Designing an antibody Fv against a bacterial NUDIX hydrolase

The target is a bacterial NUDIX hydrolase: MIFSGPKVGVGVVVERQGRVLVGQRRGSHGQGHWALPGGHLEAGECPLACAQRELAEETGLQLDEPRLVAVSNDLYPEGLHYLTLFVTGTLGEGEPRCLEPQKCAGWHWFEWDQIPEPRFLSLDNLLHRPLLKPR

The starting Fv, numbered sequentially along each chain: VH: EVQLLESGGGLVQPGGSLRLTCATSGFDDDSSLLSWVRQAPGKGLEWVSSYLVSRGSTYYADSVKGRFTISRDNSKSTLSLHMNSLRAEDSALYFCAKRSVDPLDPGDFDSWGQGTLVTVSS VL: DIQMTQSPSTLSASVGDRVTITCRASQSIEYDLAWYQQKPGKAPKLLIYTADSLHSGVPSRFSGSGSGTEFTLTISSLQPDDFATYYCQHYYKLPLTFGQGTKVEIK

The two are predicted to dock like this:
């Protein structure tokens, strides 16, 4: 099996009262699949800063005290290989907004065991096959 | 800026051969499905062939399988379509198109060239 | 192979009209459906991808809906620039087939 990469992505794990923030994807891939906020790690960017940037761009929320908590090995059917770094922290005030509606249908809070299906590959790997498990 | 520029079209007799090229720039090649789509005069769009860059995989419409070969020169960012055993029904405007297959960046869905005309006539 | 059937094949309309074009797939393609606009001598222009996602720079009078096997492109108030031929295409799996097209003509 041939893959291009590896490339690096960041997923943002934000929690309030034991619930995690997920949204349904819109766009060319994974339409309707539930996913964490996130995106590409840019050249020269720290993964912790990437998580803060992506969360702000997608939801308007501020992530404080970011820390790395998990890693997944994502082999996408399109032949792309990503390592996804999962970053968590504490949230500032406010509710998530849907700032990129062409990419996400809205943000919702779910209990970890109640996250709806279908799930985007990186989230599914976080839940079932992480290389570094959350503590 | 995404750019796709086709060339190599022309007039050819039945049974002849042509090589079309598409110069590509301004996008992440690894995350692309590159395609040839054709349109015969007065007709609709027909997918011809695709090259999935991440895997090096090639795909062909049944109507051209065995006669056409798609290839890519990564060093020159060029997509080629070698067309052999040409028939009158292969006459068309041939477009080069790119579609993003990057699951982490779905916002740049596709881009198209302006096409190159192939006429197969005796 | 997945066949895409558009209706109508030709549609006559006036500026300001609401226009609806239907695309049917021979089997489920989930949401993997794009709509294109094409004017003579030009490359197709993407309007909508993933059934209902408006491509950047496309006027909001264009909208898409549907999933599975039935899809609709709607132009809420037809403008002079919208007289063109419209194609649906699935990208659920290869081969990537197009509908036969719908020509929208001035009445």
């Amino acid at each position: 099996m041939i893959f291009s990469g590896p490339k690096v992505g960041v997923g943002v794990v934000v929690e309030r009262q034991g619930r995690v923030l997920v949204g349904q994807r819109r766009g060319s891939h994974g339409q309707g699949h539930w996913a964490l906020p996130g995106g590409h790690l840019e050249a020269g960017e720290c993964p912790l800063a990437c998580a803060q940037r992506e969360l702000a761009e997608e939801t308007g929320l501020q992530l404080d005290e970011p820390r790395l908590v998990a890693v997944s090995n994502d082999l996408y059917p399109e032949g792309l290989h990503y390592l996804t770094l999962f970053v968590t922290g504490t949230l500032g005030e406010g509710e998530p907004r849907c700032l990129e509606p062409q990419k996400c249908a809205g943000w919702h809070w779910f209990e970890w065991d109640q996250i709806p299906e279908p799930r985007f590959l990186s989230l599914d790997n976080l839940l079932h096959r992480p290389l570094l498990k959350p503590r | 800026e995404v750019q796709l520029l086709e060339s190599g079209g022309g007039l050819v007799q039945p049974g002849g051969s042509l090589r079309l090229t598409c110069a590509t720039s301004g996008f992440d090649d690894d995350s692309s499905l590159l395609s040839w789509v054709r349109q015969a005069p007065g007709k609709g769009l027909e997918w011809v062939s695709s090259y999935l860059v991440s895997r090096g995989s090639t795909y062909y419409a049944d109507s051209v399988k065995g006669r056409f070969t798609i290839s890519r020169d990564n060093s020159k960012s060029t997509l080629s379509l070698h067309m052999n055993s040409l028939r009158a029904e292969d006459s068309a405007l041939y477009f080069c198109a790119k579609r993003s297959v990057d699951p982490l960046d779905p916002g740049d869905f596709d881009s198209w060239g302006q096409g190159t005309l192939v006429t197969v006539s005796s | 192979d997945i066949q895409m059937t558009q209706s109508p094949s030709t549609l006559s309309a006036s500026v300001g009209d609401r226009v609806t074009i239907t695309c049917r797939a021979s089997q489920s393609i989930e949401y993997d459906l794009a709509w294109y606009q094409q004017k003579p001598g030009k490359a197709p222009k993407l309007l909508i991808y993933t059934a209902d996602s408006l491509h950047s720079g496309v006027p909001s009078r264009f909208s898409g809906s549907g999933s599975g096997t039935e899809f609709t492109l709607t132009i809420s108030s037809l403008q002079p620039d919208d007289f063109a031929t419209y194609y649906c295409q699935h990208y659920y799996k290869l081969p990537l087939t197009f509908g036969q097209g719908t020509k929208v003509e001035i009445k």

All structures and effects on binding described here come from computation, and none has been measured.

The first mutant is heavy D102E in CDR-H3, where the aspartate hydrogen-bonds to target H40 and Y82. The predicted call: far worse than the starting design. No reliable bound arrangement emerges. Since the charge is unchanged, the extra methylene probably pushes the carboxylate out of position.

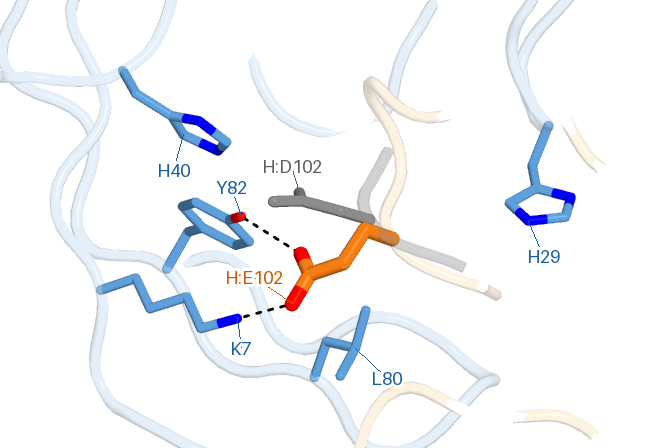
Heavy D102E near target K7, H40 and Y82, with the old side chain gray, the new one orange and target residues blue. The close-ups each come from a single predicted structure, whose polar contacts are dashed; the text counts only contacts that most of the models share.

Heavy V101Y replaces the neighboring valine, which rests against target E78. Relative to the running best, it seems to strongly disfavor the modelled complex. The binder has no dependable placement, perhaps because the ring is too bulky here.

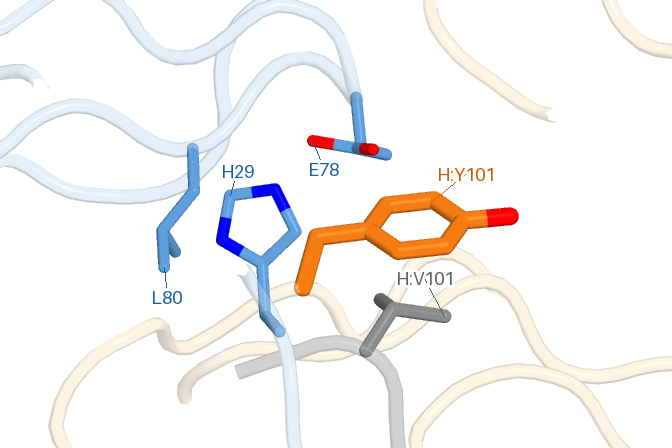
Heavy V101Y beside target H29, E78 and L80.

Heavy S100T and G107S in CDR-H3 come with light Y91W in CDR-L3. Heavy S100 and light Y91 graze target S28, and heavy G107 grazes target K103. If these replacements are made, the binder is predicted to bind far worse. The complex is poorly defined. All three add bulk and may crowd the loops, but their effects cannot be separated.

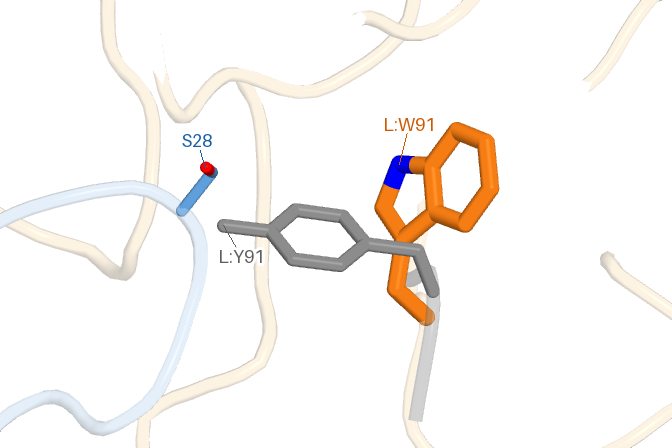
Light Y91W near target S28, overlaid on the earlier design's pose.

Heavy D105A removes a CDR-H3 carboxylate from a residue lying against target H40. Think of it as a large downgrade to predicted binding. No clear binding mode remains, so the aspartate may support the loop's shape as well as touching the target.

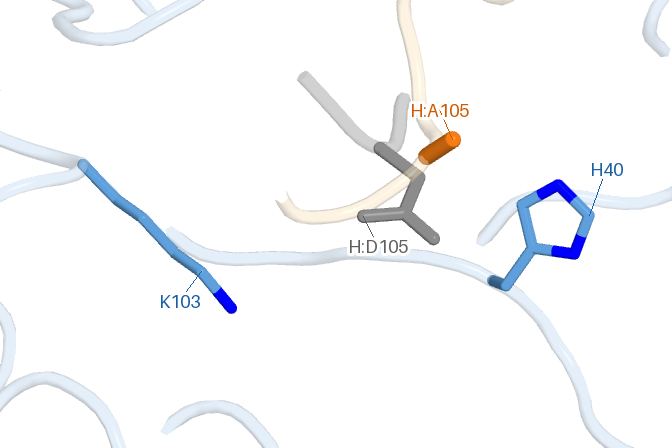
Heavy D105A with target H40 and K103.

Heavy S31K changes a CDR-H1 serine that just reaches target K7 and L80. The computed call: far worse. The new contacts are uncertain, though a long, positive side chain near target K7 could bring both crowding and repulsion.

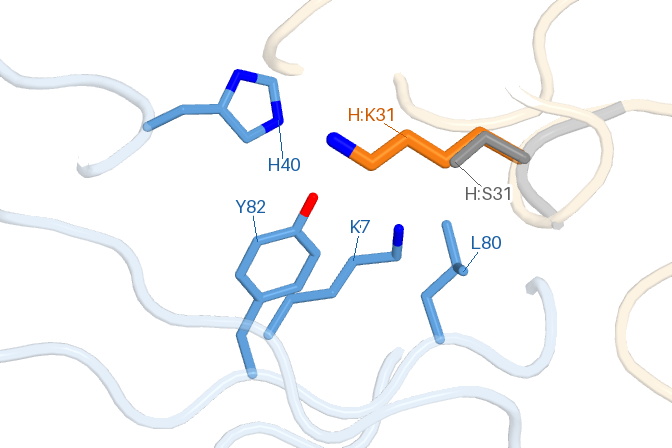
Heavy S31K near target K7 and L80, overlaid on the earlier design's pose.

Heavy P103H, L104Y and P106T alter the middle of CDR-H3. The leucine sits among target G39, H40, Y76, Y82 and F120. The first proline touches target Y76 and F120 and the second target G27, while their backbones hydrogen-bond to target R25 and S28 respectively. Relative to the running best, the trio is predicted to strongly disfavor complex formation. It has no settled placement, possibly because losing both prolines loosens the loop.

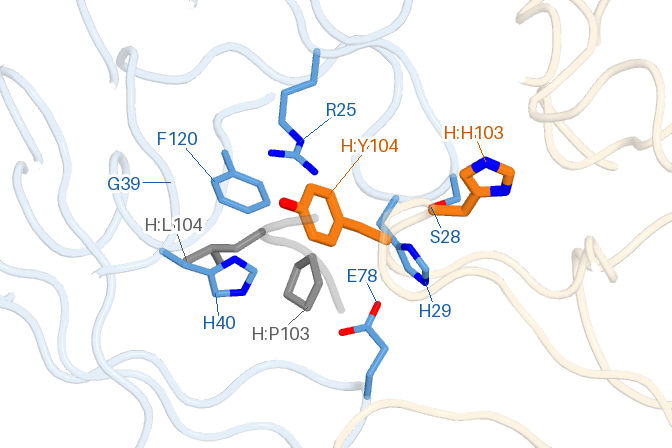
Heavy L104Y and P103H near target R25, H40 and F120, overlaid on the earlier design's pose.

Heavy V101I, P106T and D110S also lie in CDR-H3. The valine contacts target E78 and the proline target G27 and S28, while the aspartate has no lasting target partner. If all three are made, the binder is expected to bind far worse. No trustworthy complex results. P106T is shared with the previous mutant, but neither isolates it.

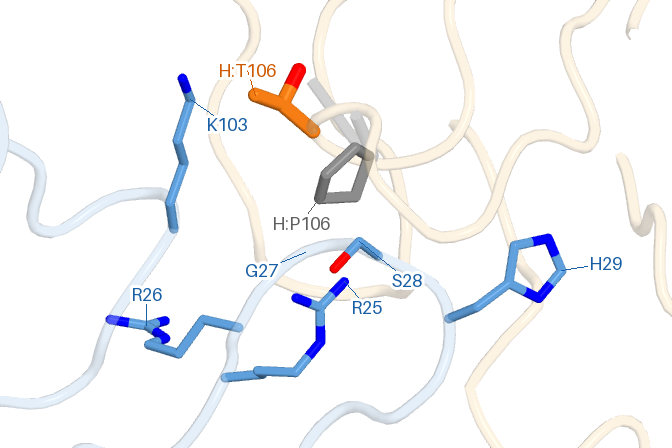
Heavy P106T beside target G27, S28 and K103.

Heavy D30N and S54V are paired with light Y49T. Heavy D30 touches target S4, and light Y49, in the framework, touches target G27. Heavy S54 in CDR-H2 lies against target G79 and hydrogen-bonds to target S4 and the E78 backbone. Think of this set as a steep downgrade in the prediction. The bound geometry is unresolved, though losing the serine hydroxyl may contribute.

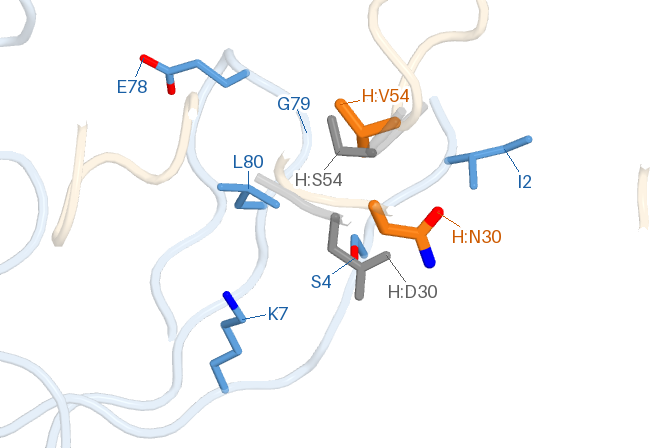
Heavy S54V and D30N with target S4, E78 and G79.

Heavy D30L and S54N revisit those positions beside target S4, E78 and G79, together with light S53Y, whose CDR-L2 serine skims target R26. The predicted call: far worse. Again the binder cannot be placed reliably. Both mutants fit a need for a small residue at heavy 54, without proving it.

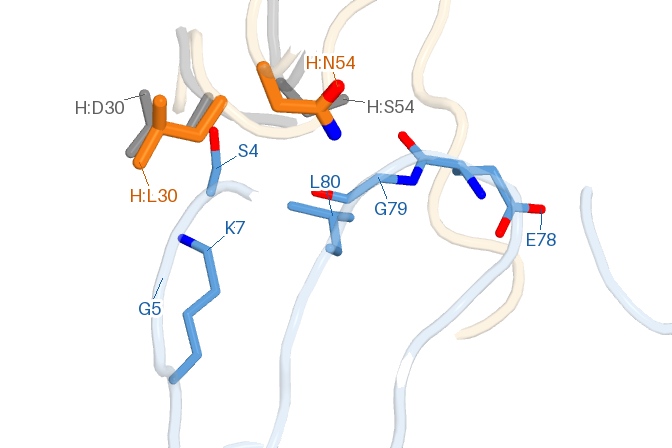
Heavy S54N and D30L near target S4, E78 and G79, overlaid on the earlier design's pose.

Heavy L104W comes with light T50P and H55Q in CDR-L2. The leucine occupies the pocket around target H40, Y76, Y82 and F120. Light T50 hydrogen-bonds to the target G27 backbone and touches target Q31, while light H55 has no regular target contact. Relative to the running best, this combination seems to favor the modelled complex, and all three replacements carry forward.

The tryptophan keeps the leucine's partners, reaches target G9, V10, G38 and T84, and hydrogen-bonds to target Y76. Light P50 meets target R26 with packing and a backbone hydrogen bond, and light Q55 stays unengaged. Light S53 picks up target Q102, while heavy D105 and F109 lose target H40 and S28 respectively. Fuller occupation of the aromatic pocket is a plausible reason, although the tryptophan is not tested alone.

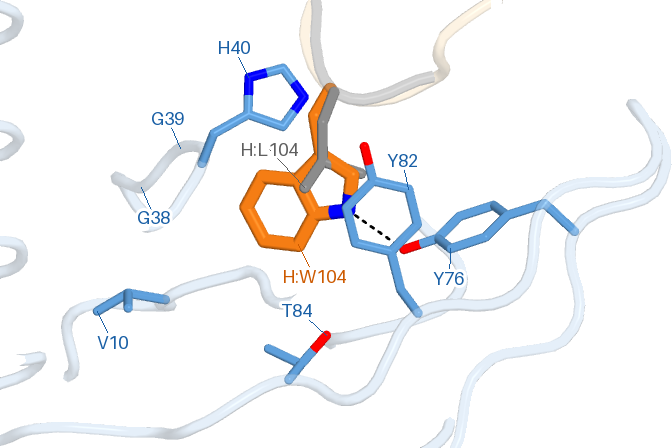
Heavy L104W among target V10, H40, Y76, Y82 and T84.

Heavy F109K changes a CDR-H3 residue that now has no persistent target contact. If it is made, the binder is predicted to bind better, and this becomes the running best. The lysine does not engage the target either. Heavy D30 and D102 form salt bridges to target K7 in place of heavy D28. Heavy D102 also packs against target Y82 but loses its hydrogen bond to target H40, and heavy W104 loses target V10. The benefit appears indirect, perhaps from a shift in the loop.

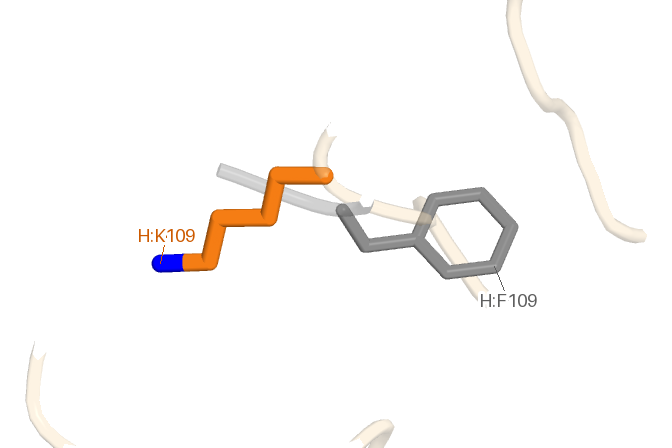
Heavy F109K, with no target residue close enough to draw.

Heavy P106S joins light E30Q and Y49V. In the running best, the proline touches target K103, the CDR-L1 glutamate hydrogen-bonds to target H33, and the tyrosine brushes target H29. Think of this mutant as a major downgrade to computed binding. The serine still meets target K103 and the valine grazes target G27, but the glutamine has no stable partner. Light Y31 and P50 lose target G32 and S28 respectively, suggesting that thinner light-chain contact is part of the cost.

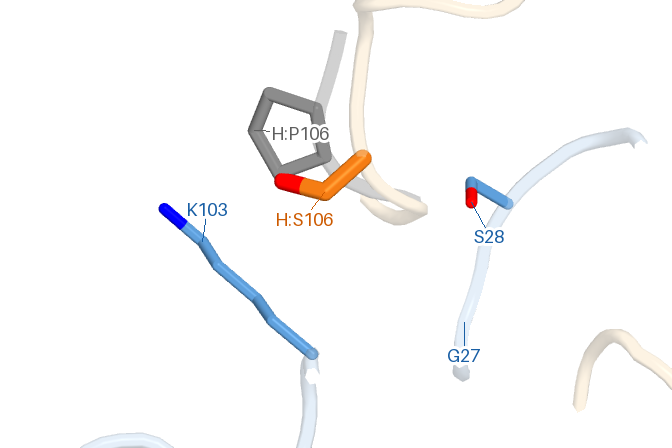
Heavy P106S with target G27, S28 and K103.

Heavy P106F comes with light S53N and Y91N. The proline rests on target K103, the serine now hydrogen-bonds to target Q31, and the tyrosine skims target H29. The predicted call: better, and all three enter the running best.

The phenylalanine spreads across target R26, G27, S28 and K103. Light N53 touches target G27 and hydrogen-bonds to the target Q102 backbone, while light N91 still only skims target H29. Broader coverage of these target loops may outweigh two lost contacts, the backbone hydrogen bond from heavy G107 to target G27 and the packing of light P50 against target S28.

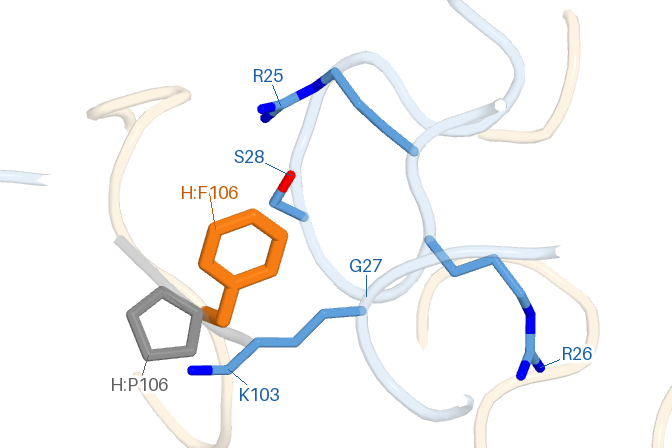
Heavy P106F beside target R26, G27, S28 and K103.

Heavy D30N, G56R and W104L change the aspartate beside target S4, a CDR-H2 glycine with no regular target contact, and the pocket tryptophan. Relative to the running best, they seem to disfavor complex formation in the model. The asparagine keeps target S4, and the arginine just reaches target I2. The leucine retains only target H40, Y82 and F120. Nearby, heavy D102 gains hydrogen bonds to target H29 and H40, heavy P103 trades target F120 for L80, and heavy F106 loses target R26 and S28. An underfilled pocket probably contributes.

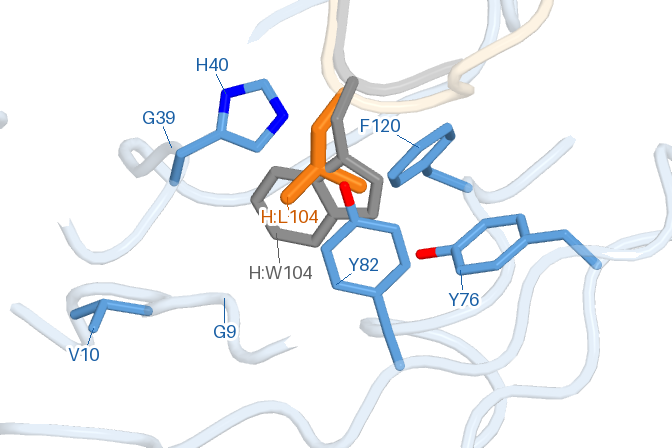
Heavy W104L among target H40, Y76, Y82 and F120.

Heavy D30N and W104L appear again with heavy V101Y, changing the residues that face target S4, the pocket and target E78. If these are made, the binder is expected to bind far worse. No dependable structure of the complex emerges. The tyrosine may strain a loop that also has a smaller anchor.

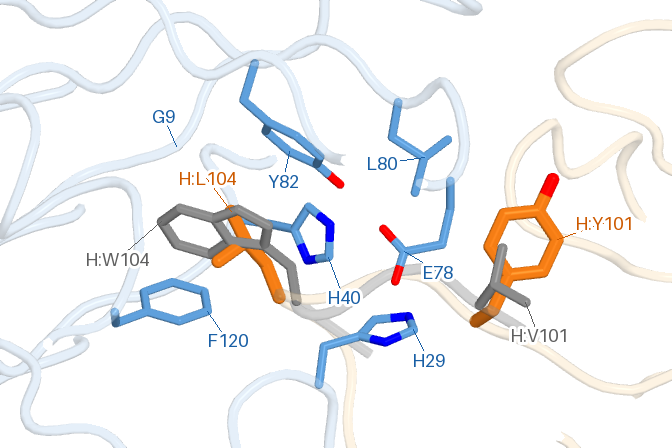
Heavy W104L and V101Y with target H40, E78, Y82 and F120.

Heavy V101Y is then made alone on the running best, where the valine still touches target E78. Think of it as a large downgrade to predicted binding. The tyrosine contacts target H29 as well as E78, but heavy R55 loses its hydrogen bond to the target I2 backbone and its contact with target F3. The ring may nudge CDR-H2 away from the start of the target chain.

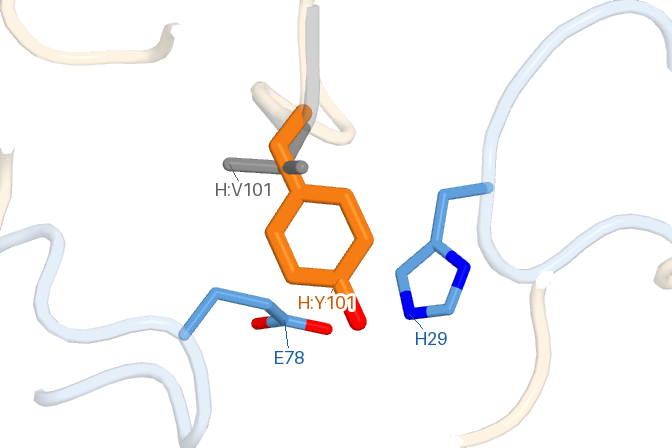
Heavy V101Y with target H29 and E78.

Heavy F106K replaces the ring lying across target R26, G27, S28 and K103. The computed call: about the same, so the phenylalanine stays. The lysine keeps target K103, hydrogen-bonds to the target G38 backbone and forms salt bridges with target E54 and E58. Light P50 regains target S28, while light Y31 loses target G32. The new polar bonds may roughly balance the lost packing and the cost of taking a charge out of water.

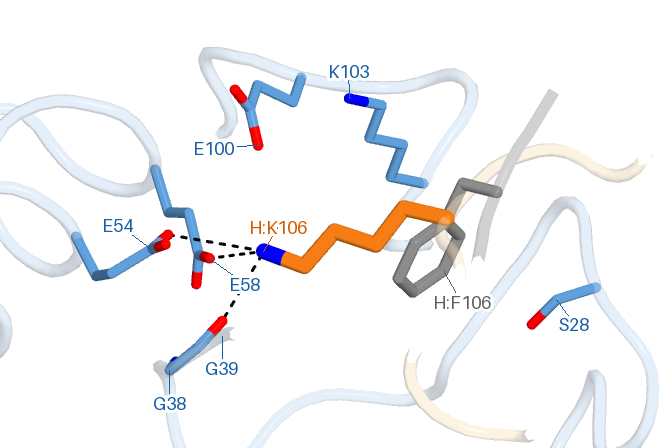
Heavy F106K with target G38, E54, E58 and K103.

The overall best design carries heavy L104W, P106F and F109K with light T50P, S53N, H55Q and Y91N. It has a well-defined modelled interface and is predicted to bind far better than the start. Its sequence: VH: EVQLLESGGGLVQPGGSLRLTCATSGFDDDSSLLSWVRQAPGKGLEWVSSYLVSRGSTYYADSVKGRFTISRDNSKSTLSLHMNSLRAEDSALYFCAKRSVDPWDFGDKDSWGQGTLVTVSS VL: DIQMTQSPSTLSASVGDRVTITCRASQSIEYDLAWYQQKPGKAPKLLIYPADNLQSGVPSRFSGSGSGTEFTLTISSLQPDDFATYYCQHNYKLPLTFGQGTKVEIK

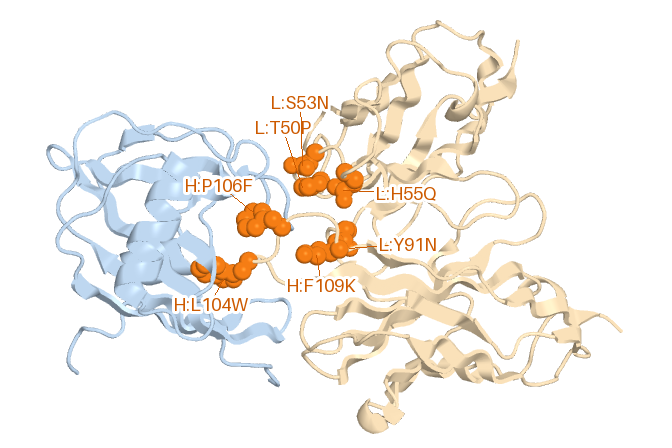
The final complex, with the target pale blue, the binder pale orange and side chains that differ from the start as orange spheres.

The predictions favor an interface centered on CDR-H3, with a tryptophan at heavy 104 filling the pocket lined by target H40, Y76, Y82 and F120. Around it, they favor a compact valine at heavy 101, a short aspartate at heavy 102 for target K7 and Y82, and an aspartate at heavy 105, with heavy P103 retained. Heavy 106 accepts either a phenylalanine over target R26 to S28 or a lysine reaching target E54 and E58. Lysine is preferred to phenylalanine at heavy 109, apparently indirectly.

At the edges, the favored design keeps heavy S54 and R55 bonded to the target backbone and light E30 bonded to target H33, with light P50 and N53 against the target loop around G27. These positions are varied only in combinations or not at all. The predictions argue most directly against tyrosine at heavy 101, glutamate at heavy 102, alanine at heavy 105 and lysine at heavy 31.